# Mutating a minibinder against a GIY-YIG nuclease family protein

The target was a GIY-YIG nuclease family protein from Escherichia coli.

Target sequence: MKQQYLYLVYAVNRHTGNNAIKLGFTTNPSQRLQQLCKRNKHWQYSAMAVFKHPTKNYVKDDEQRIHEHFKRDRISSSYSFSESPTEHYNSYIDVDIFNTLIKLGYEWVNAPIQQQVPQSAMFEWC

Starting binder: SNYTLEELQNMSDEELLELIEKKIKELEKEIKTEKDKKRLKKKKYALRVLKNDLRRLRRMMKVPPDSPAYIAVRPRIIYSVHEAFKELQ

The two are predicted to dock like this:
């Protein structure tokens, strides 16, 4: 079974400046960030934090629990997200989501001082 | 408004809070009289980002500075503030 990771990524609406964070899972964090950047013409994604569980390879159940726990903080927008609109939240709860991941035993494996979205040209146009 | 990432990172949380609050007040006043549509749009964009960063900063300041959440979130707030200031240049 391939290792699954949880990730937390910031999104800023290119038109309005509205902020969001997305919690998701992937087997390939680098590829996922590139996909988000290429597919979304309204939202600029950046600063991905990647989380690995020390003993679990399958993390989708934990992702679903976190989404249910924070569902009152979900946002909607007239500008479409590239993936699942139910996975985006107000960015000011980022501390709370991060703390939840740590409490669930996840390890923050890409410790960024600053993590930029792949080249700004990738986000100009779809 | 011309701060580098390093300069912002080296500010205390209280200094950063003051800087963001000051910039928000300035933008709110400037928006009322801005005549150029392109500049107005950039100011409204930056204002929205900075108001969100202020909320993030206040929430981050409630957790211990040595906690993983604080360590992870602070650089992300700094980056967002820096990018918002760049929009105004």
């Amino acid at each position: 079974m391939k290792q699954q990771y949880l990730y937390l990524v910031y999104a800023v609406n290119r038109h309005t400046g509205n902020n969001a964070i997305k919690l998701g899972f992937t087997t390939n964090p680098s590829q996922r960030l590139q996909q988000l950047c290429k597919r979304n013409k309204h939202w600029q994604y950046s600063a991905m934090a990647v989380f690995k569980h020390p003993t679990k390879n399958y993390v989708k159940d934990d992702e679903q629990r976190i989404h249910e726990h924070f569902k009152r903080d979900r946002i909607s927008s007239s500008y479409s997200f590239s993936e699942s609109p139910t996975e985006h939240y107000n960015s000011y709860i980022d501390v709370d989501i991060f703390n939840t991941l740590i409490k669930l035993g996840y390890e923050w494996v890409n410790a960024p001082i600053q993590q930029q979205v792949p080249q700004s040209a990738m986000f100009e146009w779809c | 408004s011309n701060y580098t990432l390093e300069e912002l990172q080296n500010m205390s949380d209280e200094e950063l809070l003051e800087l963001i609050e000051k910039k928000i007040k300035e933008l709110e006043k400037e928006i009322k009289t801005e005549k150029d549509k392109k500049r107005l749009k950039k100011k409204k964009y930056a204002l929205r980002v900075l108001k969100n960063d202020l909320r993030r900063l206040r929430r981050m300041m409630k957790v211990p500075p040595d906690s993983p959440a604080y360590i992870a979130v602070r650089p992300r707030i700094i980056y967002s503030v820096h990018e918002a200031f760049k929009e105004l240049q």

All structures and effects on binding were computed by a predictive model, and none was measured.

## 1. A69K+R76L

With A69K+R76L, engagement with the target was predicted to be severely impaired. In binder helix 4, Ala69 had rested against the target's Phe98, while Arg76 had contacted target Tyr10 and hydrogen-bonded to the Ala47 backbone. The variant could not be placed reliably on the target, and neither mutation could be blamed individually.

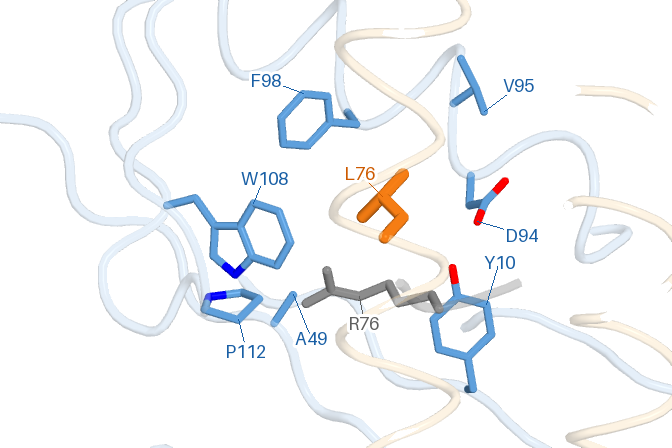
R76L near target Tyr10, Phe98 and Trp108, with the old side chain gray, the new one orange and target residues blue. In every panel, a dashed line is a polar contact in that particular model; only those that persist from model to model count as bonds in the text.

## 2. A72W

Against the starting design, A72W won by a wide margin on predicted affinity and became the current lead. Alanine, in helix 4, had reached only the target's Phe98 and Trp108. Tryptophan kept both, added Leu8, Tyr10, Ile21 and Ala49, and hydrogen-bonded to the Ala47 backbone. Its large ring probably filled a hydrophobic pocket that alanine had left mostly empty.

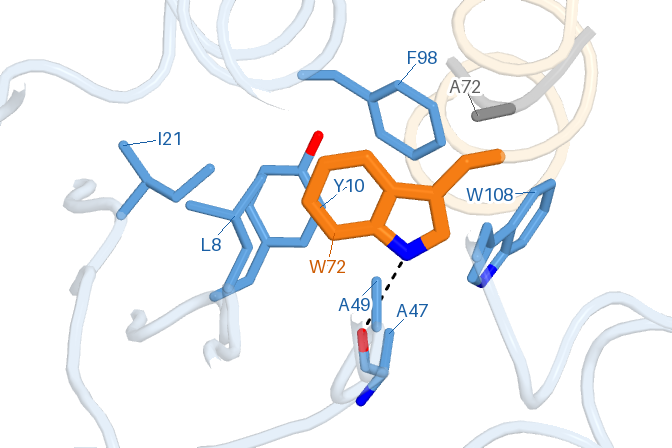
A72W among target Leu8, Tyr10, Ile21, Ala47, Ala49, Phe98 and Trp108.

## 3. M60F

M60F was flagged for a possible large affinity loss. Both methionine and phenylalanine, in helix 3, merely grazed the target's Val95. Binder Pro68 lost contact with target Trp108, but the contacts hardly explained so large an effect.

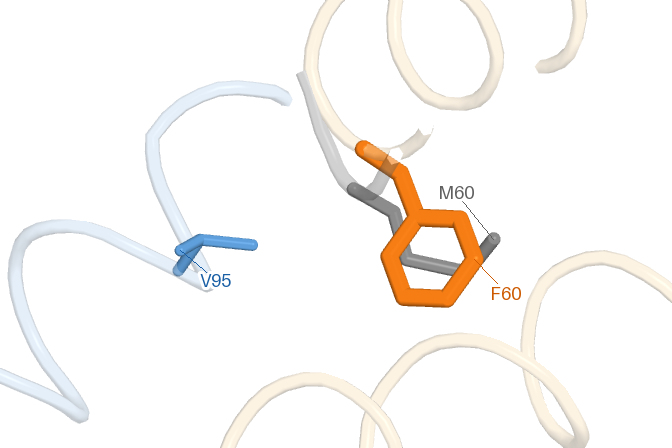
M60F beside target Val95.

## 4. V63L

After V63L, the binder showed a steep loss in predicted affinity. Either side chain at this loop position touched the target's Val95, but hydrogen bonds from binder Asn52 to target Asn19 and from binder Trp72 to target Ala47 disappeared. The longer leucine may have nudged the binder out of position.

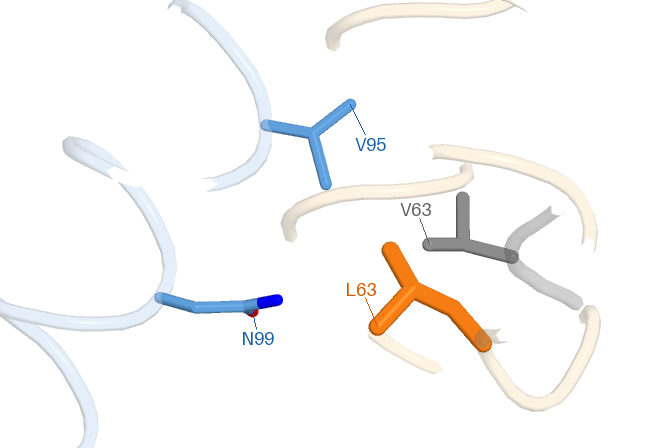
V63L near target Val95 and Asn99.

## 5. R56K+Y79W

R56K+Y79W read as a loss for predicted binding. Arg56, in helix 3, had lain against the target's Tyr10, Ser91 and Tyr92 and formed a salt bridge with Asp94. Lysine touched only Ser91 and Asp94, without the bridge. In helix 4, Trp79 kept tyrosine's contact with target Trp125 but not its hydrogen bond. Either change could have contributed.

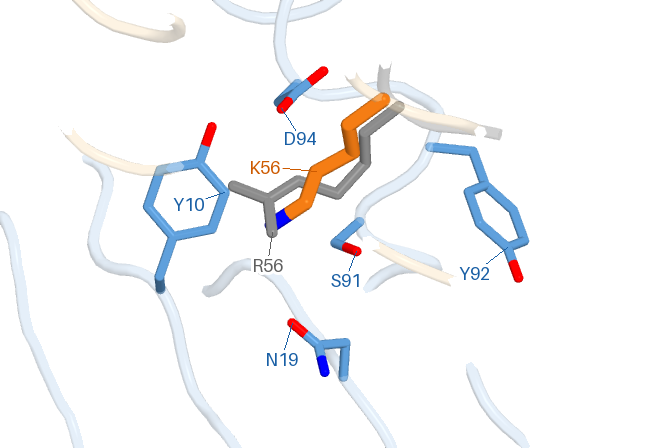
R56K among target Tyr10, Ser91, Tyr92 and Asp94.

## 6. A69S

With A69S, engagement was expected to be preserved, and the current lead stayed. Serine kept alanine's contacts with the target's Val95 and Phe98 and added a hydrogen bond to Asn99. A small hydroxyl apparently fitted, though its bond may only have repaid the cost of shedding water.

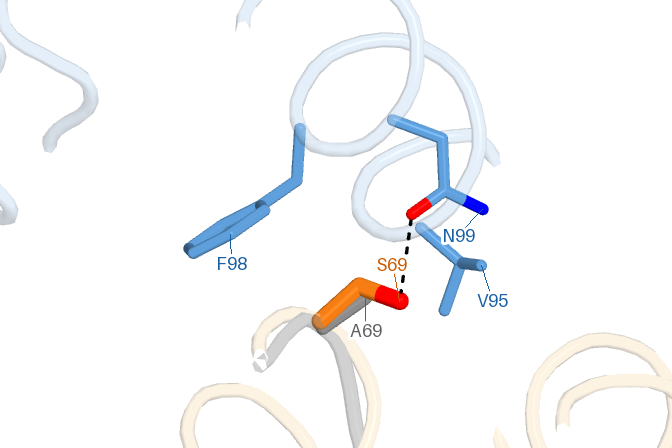
A69S beside target Val95, Phe98 and Asn99.

## 7. W72L

Against the current lead, W72L lost heavily on predicted affinity. Leucine reached only the target's Phe98 and Trp108, as alanine had, and could not hydrogen-bond to the Ala47 backbone. Hydrophobicity alone therefore seemed insufficient without tryptophan's reach and ring NH.

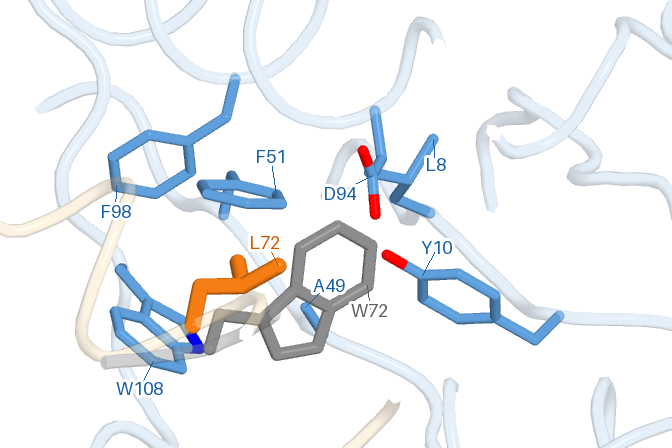
W72L among target Leu8, Tyr10, Ala49, Phe98 and Trp108.

## 8. P75G

P75G was flagged for a possible affinity gain and became the current lead. Proline, in helix 4, had leaned on the target's Gln119, whereas glycine only brushed Gln116. The contacts did not explain the gain. Removing proline's rigid ring may have let the helix settle better, although glycine is itself a poor helix former.

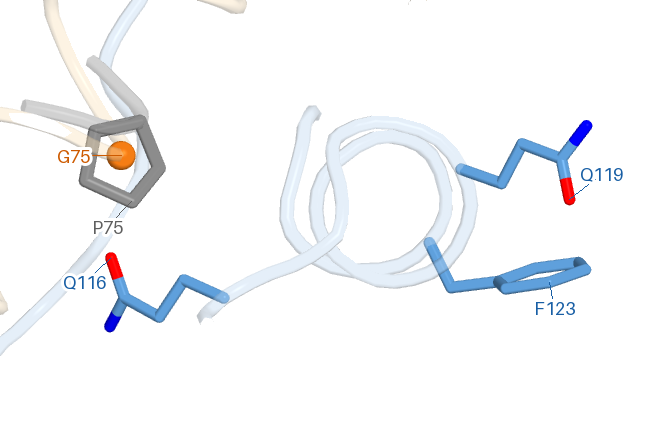
P75G near target Gln116, Gln119 and Phe123.

## 9. V73I

After V73I, predicted affinity fell far below that of the current lead. Isoleucine, in helix 4, touched the target's Asp94 and Val95 just as valine had. However, binder Asn52 lost its hydrogen bonds to target Asn19 and Ser91, and binder Arg56 switched to them from Tyr10. One extra methyl group may have crowded a snug site.

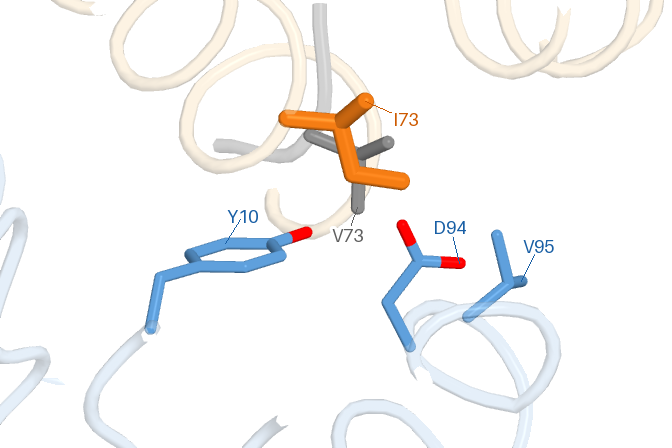
V73I near target Tyr10, Asp94 and Val95.

## 10. N52Y

N52Y appeared to be a non-event for predicted binding and was not kept. Asparagine, in helix 3, had hydrogen-bonded to the target's Asn19 and Ser91. Tyrosine instead lay against Asn18, Asn19 and Tyr92, while binder Arg56 took over both bonds. The broader packing plausibly offset what was lost.

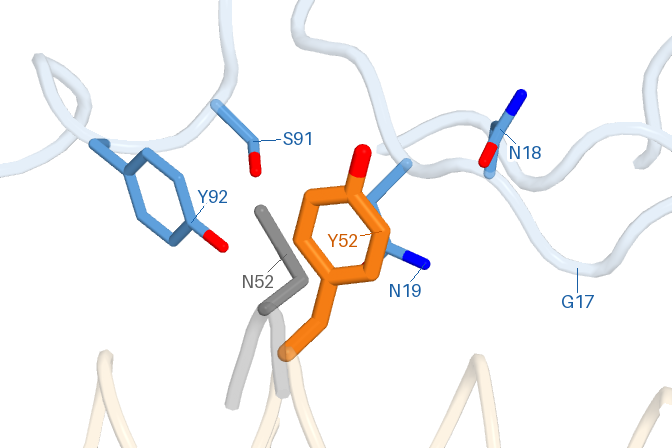
N52Y near target Asn18, Asn19, Ser91 and Tyr92.

## 11. Y79W

With Y79W alone, engagement was predicted to hold steady, and the current lead remained. Tryptophan kept the contact with the target's Trp125 but gave up Pro118, so either aromatic ring seemed to serve. This pointed to R56K as the likelier cause of the loss in variant 5, although that lead had still carried Pro75.

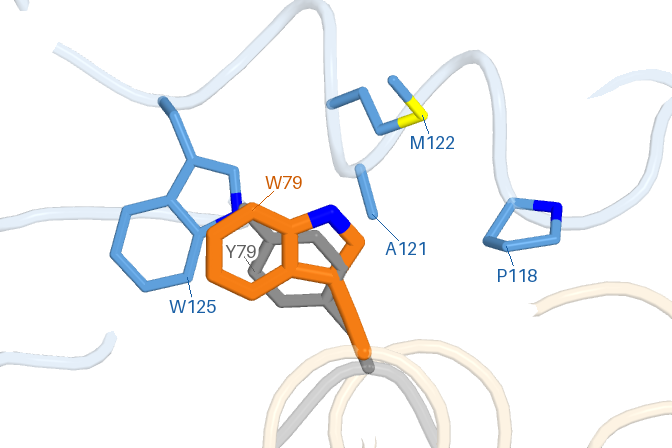
Y79W near target Pro118 and Trp125.

## 12. K41R+P68E

The K41R+P68E variant tied with the current lead on predicted affinity and was set aside. Lys41, in helix 3, had scarcely reached the target's His15, and arginine found no stable partner. In helix 4, Glu68 kept proline's contacts with target Phe98 and Trp108, perhaps through its methylene groups.

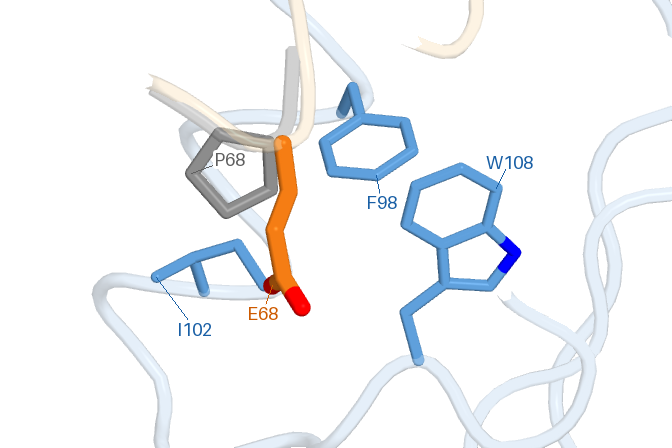
P68E near target Phe98, Ile102 and Trp108.

## 13. R48V+S80Q

R48V+S80Q was marked as a possible affinity gain, and both mutations entered the current lead. In helix 3, Val48 kept arginine's contact with the target's Gly17 but lost its hydrogen bond to Asn18. In helix 4, Gln80 lightly touched target Val12 and Asn19, where serine had had no lasting partner.

The binder also shifted, gaining hydrogen bonds from its Tyr45 to the target's Asn13 backbone and from its Arg76 to target Asn19. This reseating may have produced the gain, but neither mutation could be credited alone.

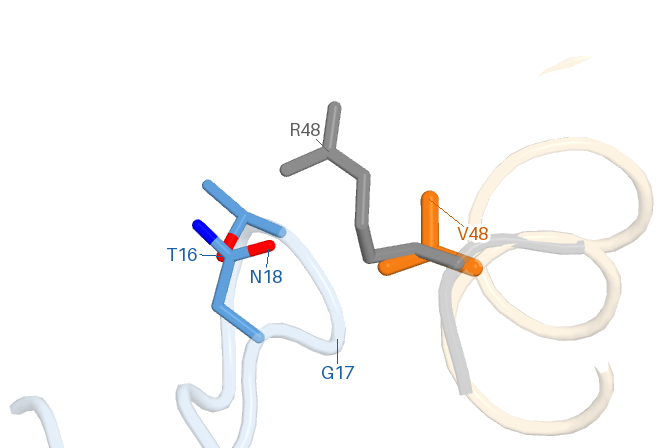
R48V beside target Thr16, Gly17 and Asn18.

## 14. A69D

After A69D, the binder showed a large loss in predicted affinity. Aspartate touched the target's Val95 and, like serine, hydrogen-bonded to Asn99, but it left Phe98. The binder moved, and its Tyr45 lost the bond to target Asn13. A carboxylate was probably unwelcome near the target's hydrophobic Phe98 and acidic Asp94.

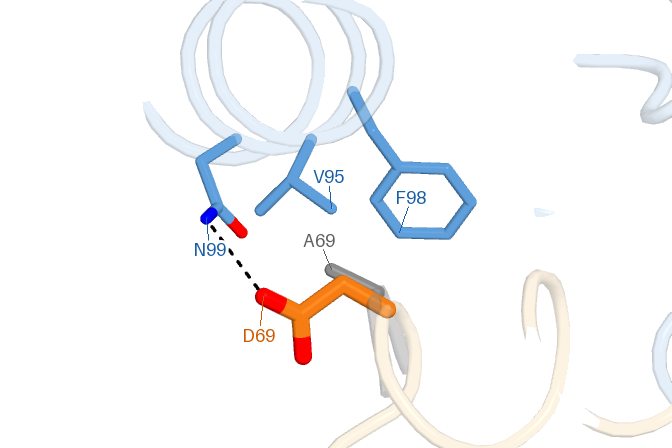
A69D beside target Val95, Phe98 and Asn99.

## 15. R76S

R76S came out as roughly neutral for predicted binding and was not adopted. Arginine had contacted the target's Tyr10, Ala47 and Trp125 and hydrogen-bonded to Asn19 and Ser46. Serine kept only Tyr10, while binder Asn52 regained its bond to target Asn19. Despite its many contacts, arginine seemed dispensable in this lead.

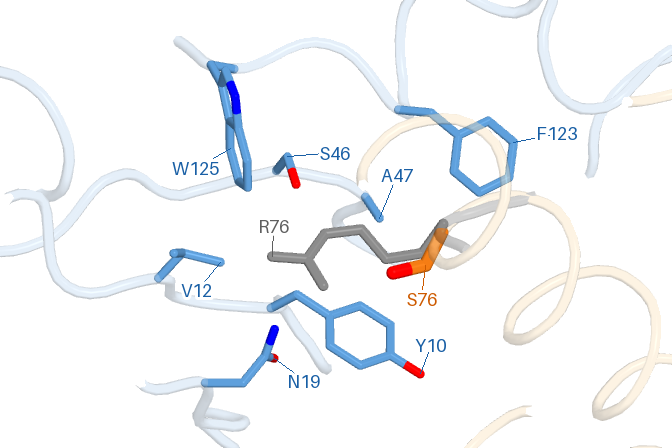
R76S near target Tyr10, Asn19, Ser46, Ala47 and Trp125.

## 16. V73L

With V73L, engagement was expected to be strongly impaired. Leucine traded valine's contact with the target's Asp94 for Val95. As with isoleucine, binder Asn52 lost its bond to target Ser91, and binder Arg56 its bond to Tyr10. Two differently branched replacements had now fared badly, suggesting that size was the problem.

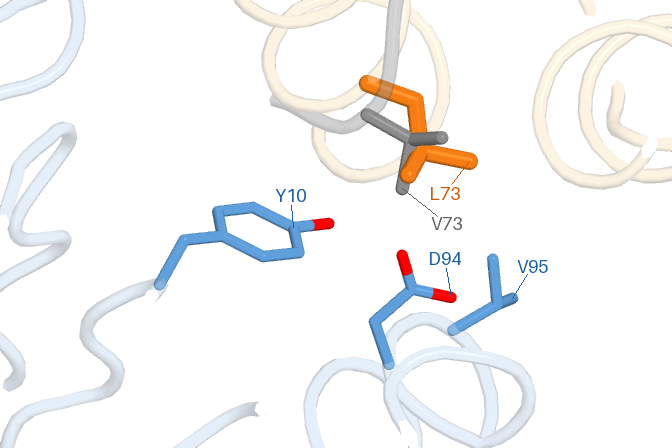
V73L near target Tyr10, Asp94 and Val95.

## 17. N52L

Against the current lead, N52L lost on predicted affinity. Leucine touched the target's Asn18 and Asn19 but gave up asparagine's Ser91 hydrogen bond and Tyr92 contact. Binder Arg56 left target Tyr10, as it had in the neutral N52Y variant. Tyrosine had reached target Tyr92, however, which perhaps provided compensation that leucine lacked.

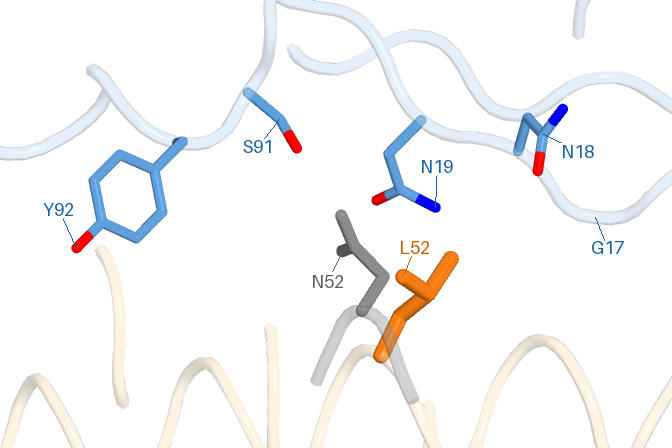
N52L near target Asn18, Asn19, Ser91 and Tyr92.

## 18. A69Y

A69Y raised a flag for a possible large affinity loss. Tyrosine contacted the target's Asp94, Val95 and Phe98 and hydrogen-bonded to Asp94. Yet binder Tyr45, Asn52 and Arg56 lost their bonds to target Asn13, Ser91 and Tyr10, respectively. The bulky ring probably gained local contacts at the expense of the wider fit.

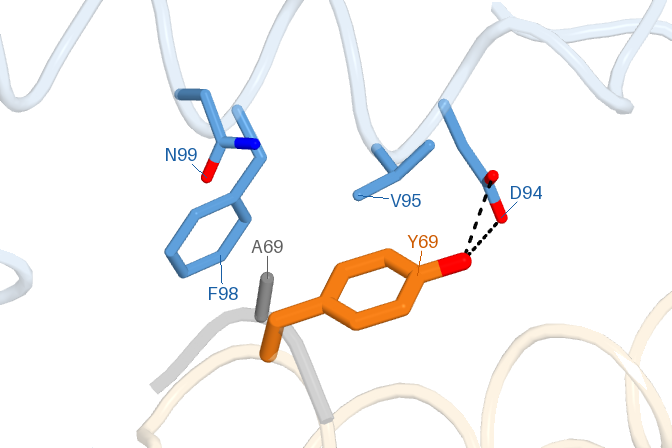
A69Y among target Asp94, Val95, Phe98 and Asn99.

## What the target wanted from a binder

The best design carried R48V+A72W+P75G+S80Q. It had a confidently modelled interface and was predicted to bind far better than the starting design.

Final binder: SNYTLEELQNMSDEELLELIEKKIKELEKEIKTEKDKKRLKKKKYALVVLKNDLRRLRRMMKVPPDSPAYIWVRGRIIYQVHEAFKELQ

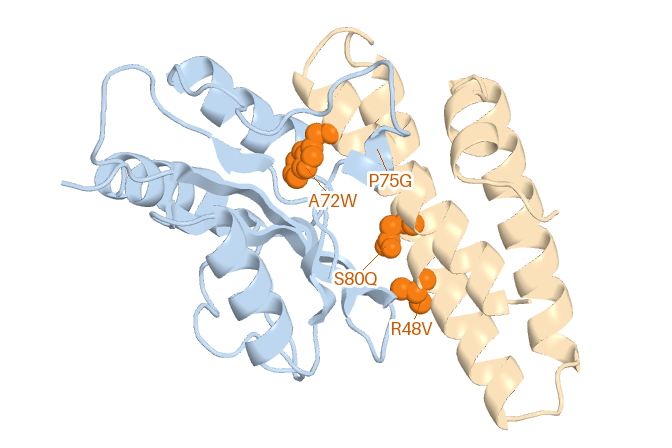
The final complex, with the target pale blue, the binder pale orange and side chains that differ from the start as orange spheres.

Above all, the predictions favored tryptophan at binder position 72, filling the pocket around the target's Leu8, Tyr10, Ala49, Phe98 and Trp108. Less directly, they favored arginine at binder position 56, spanning target Tyr10, Tyr92 and Asp94. Binder Tyr45, along target residues 13 to 17, and binder Arg59, paired with target Asp96, also lined the interface but were never varied.

Around these contacts, the predictions favored compact binder side chains: valine at 63 and 73, and alanine or serine at 69. They also preferred glycine to proline at 75, and Val48 with Gln80 as a pair. Position 52 accepted asparagine or tyrosine, 79 accepted tyrosine or tryptophan, and 76 tolerated serine.

The changes to avoid, by these predictions, were leucine at 52 or 72, phenylalanine at 60, an acidic or bulky residue at 69, and extra bulk at 63 or 73. Added size paid off at the open pocket, while elsewhere even one more carbon could be costly.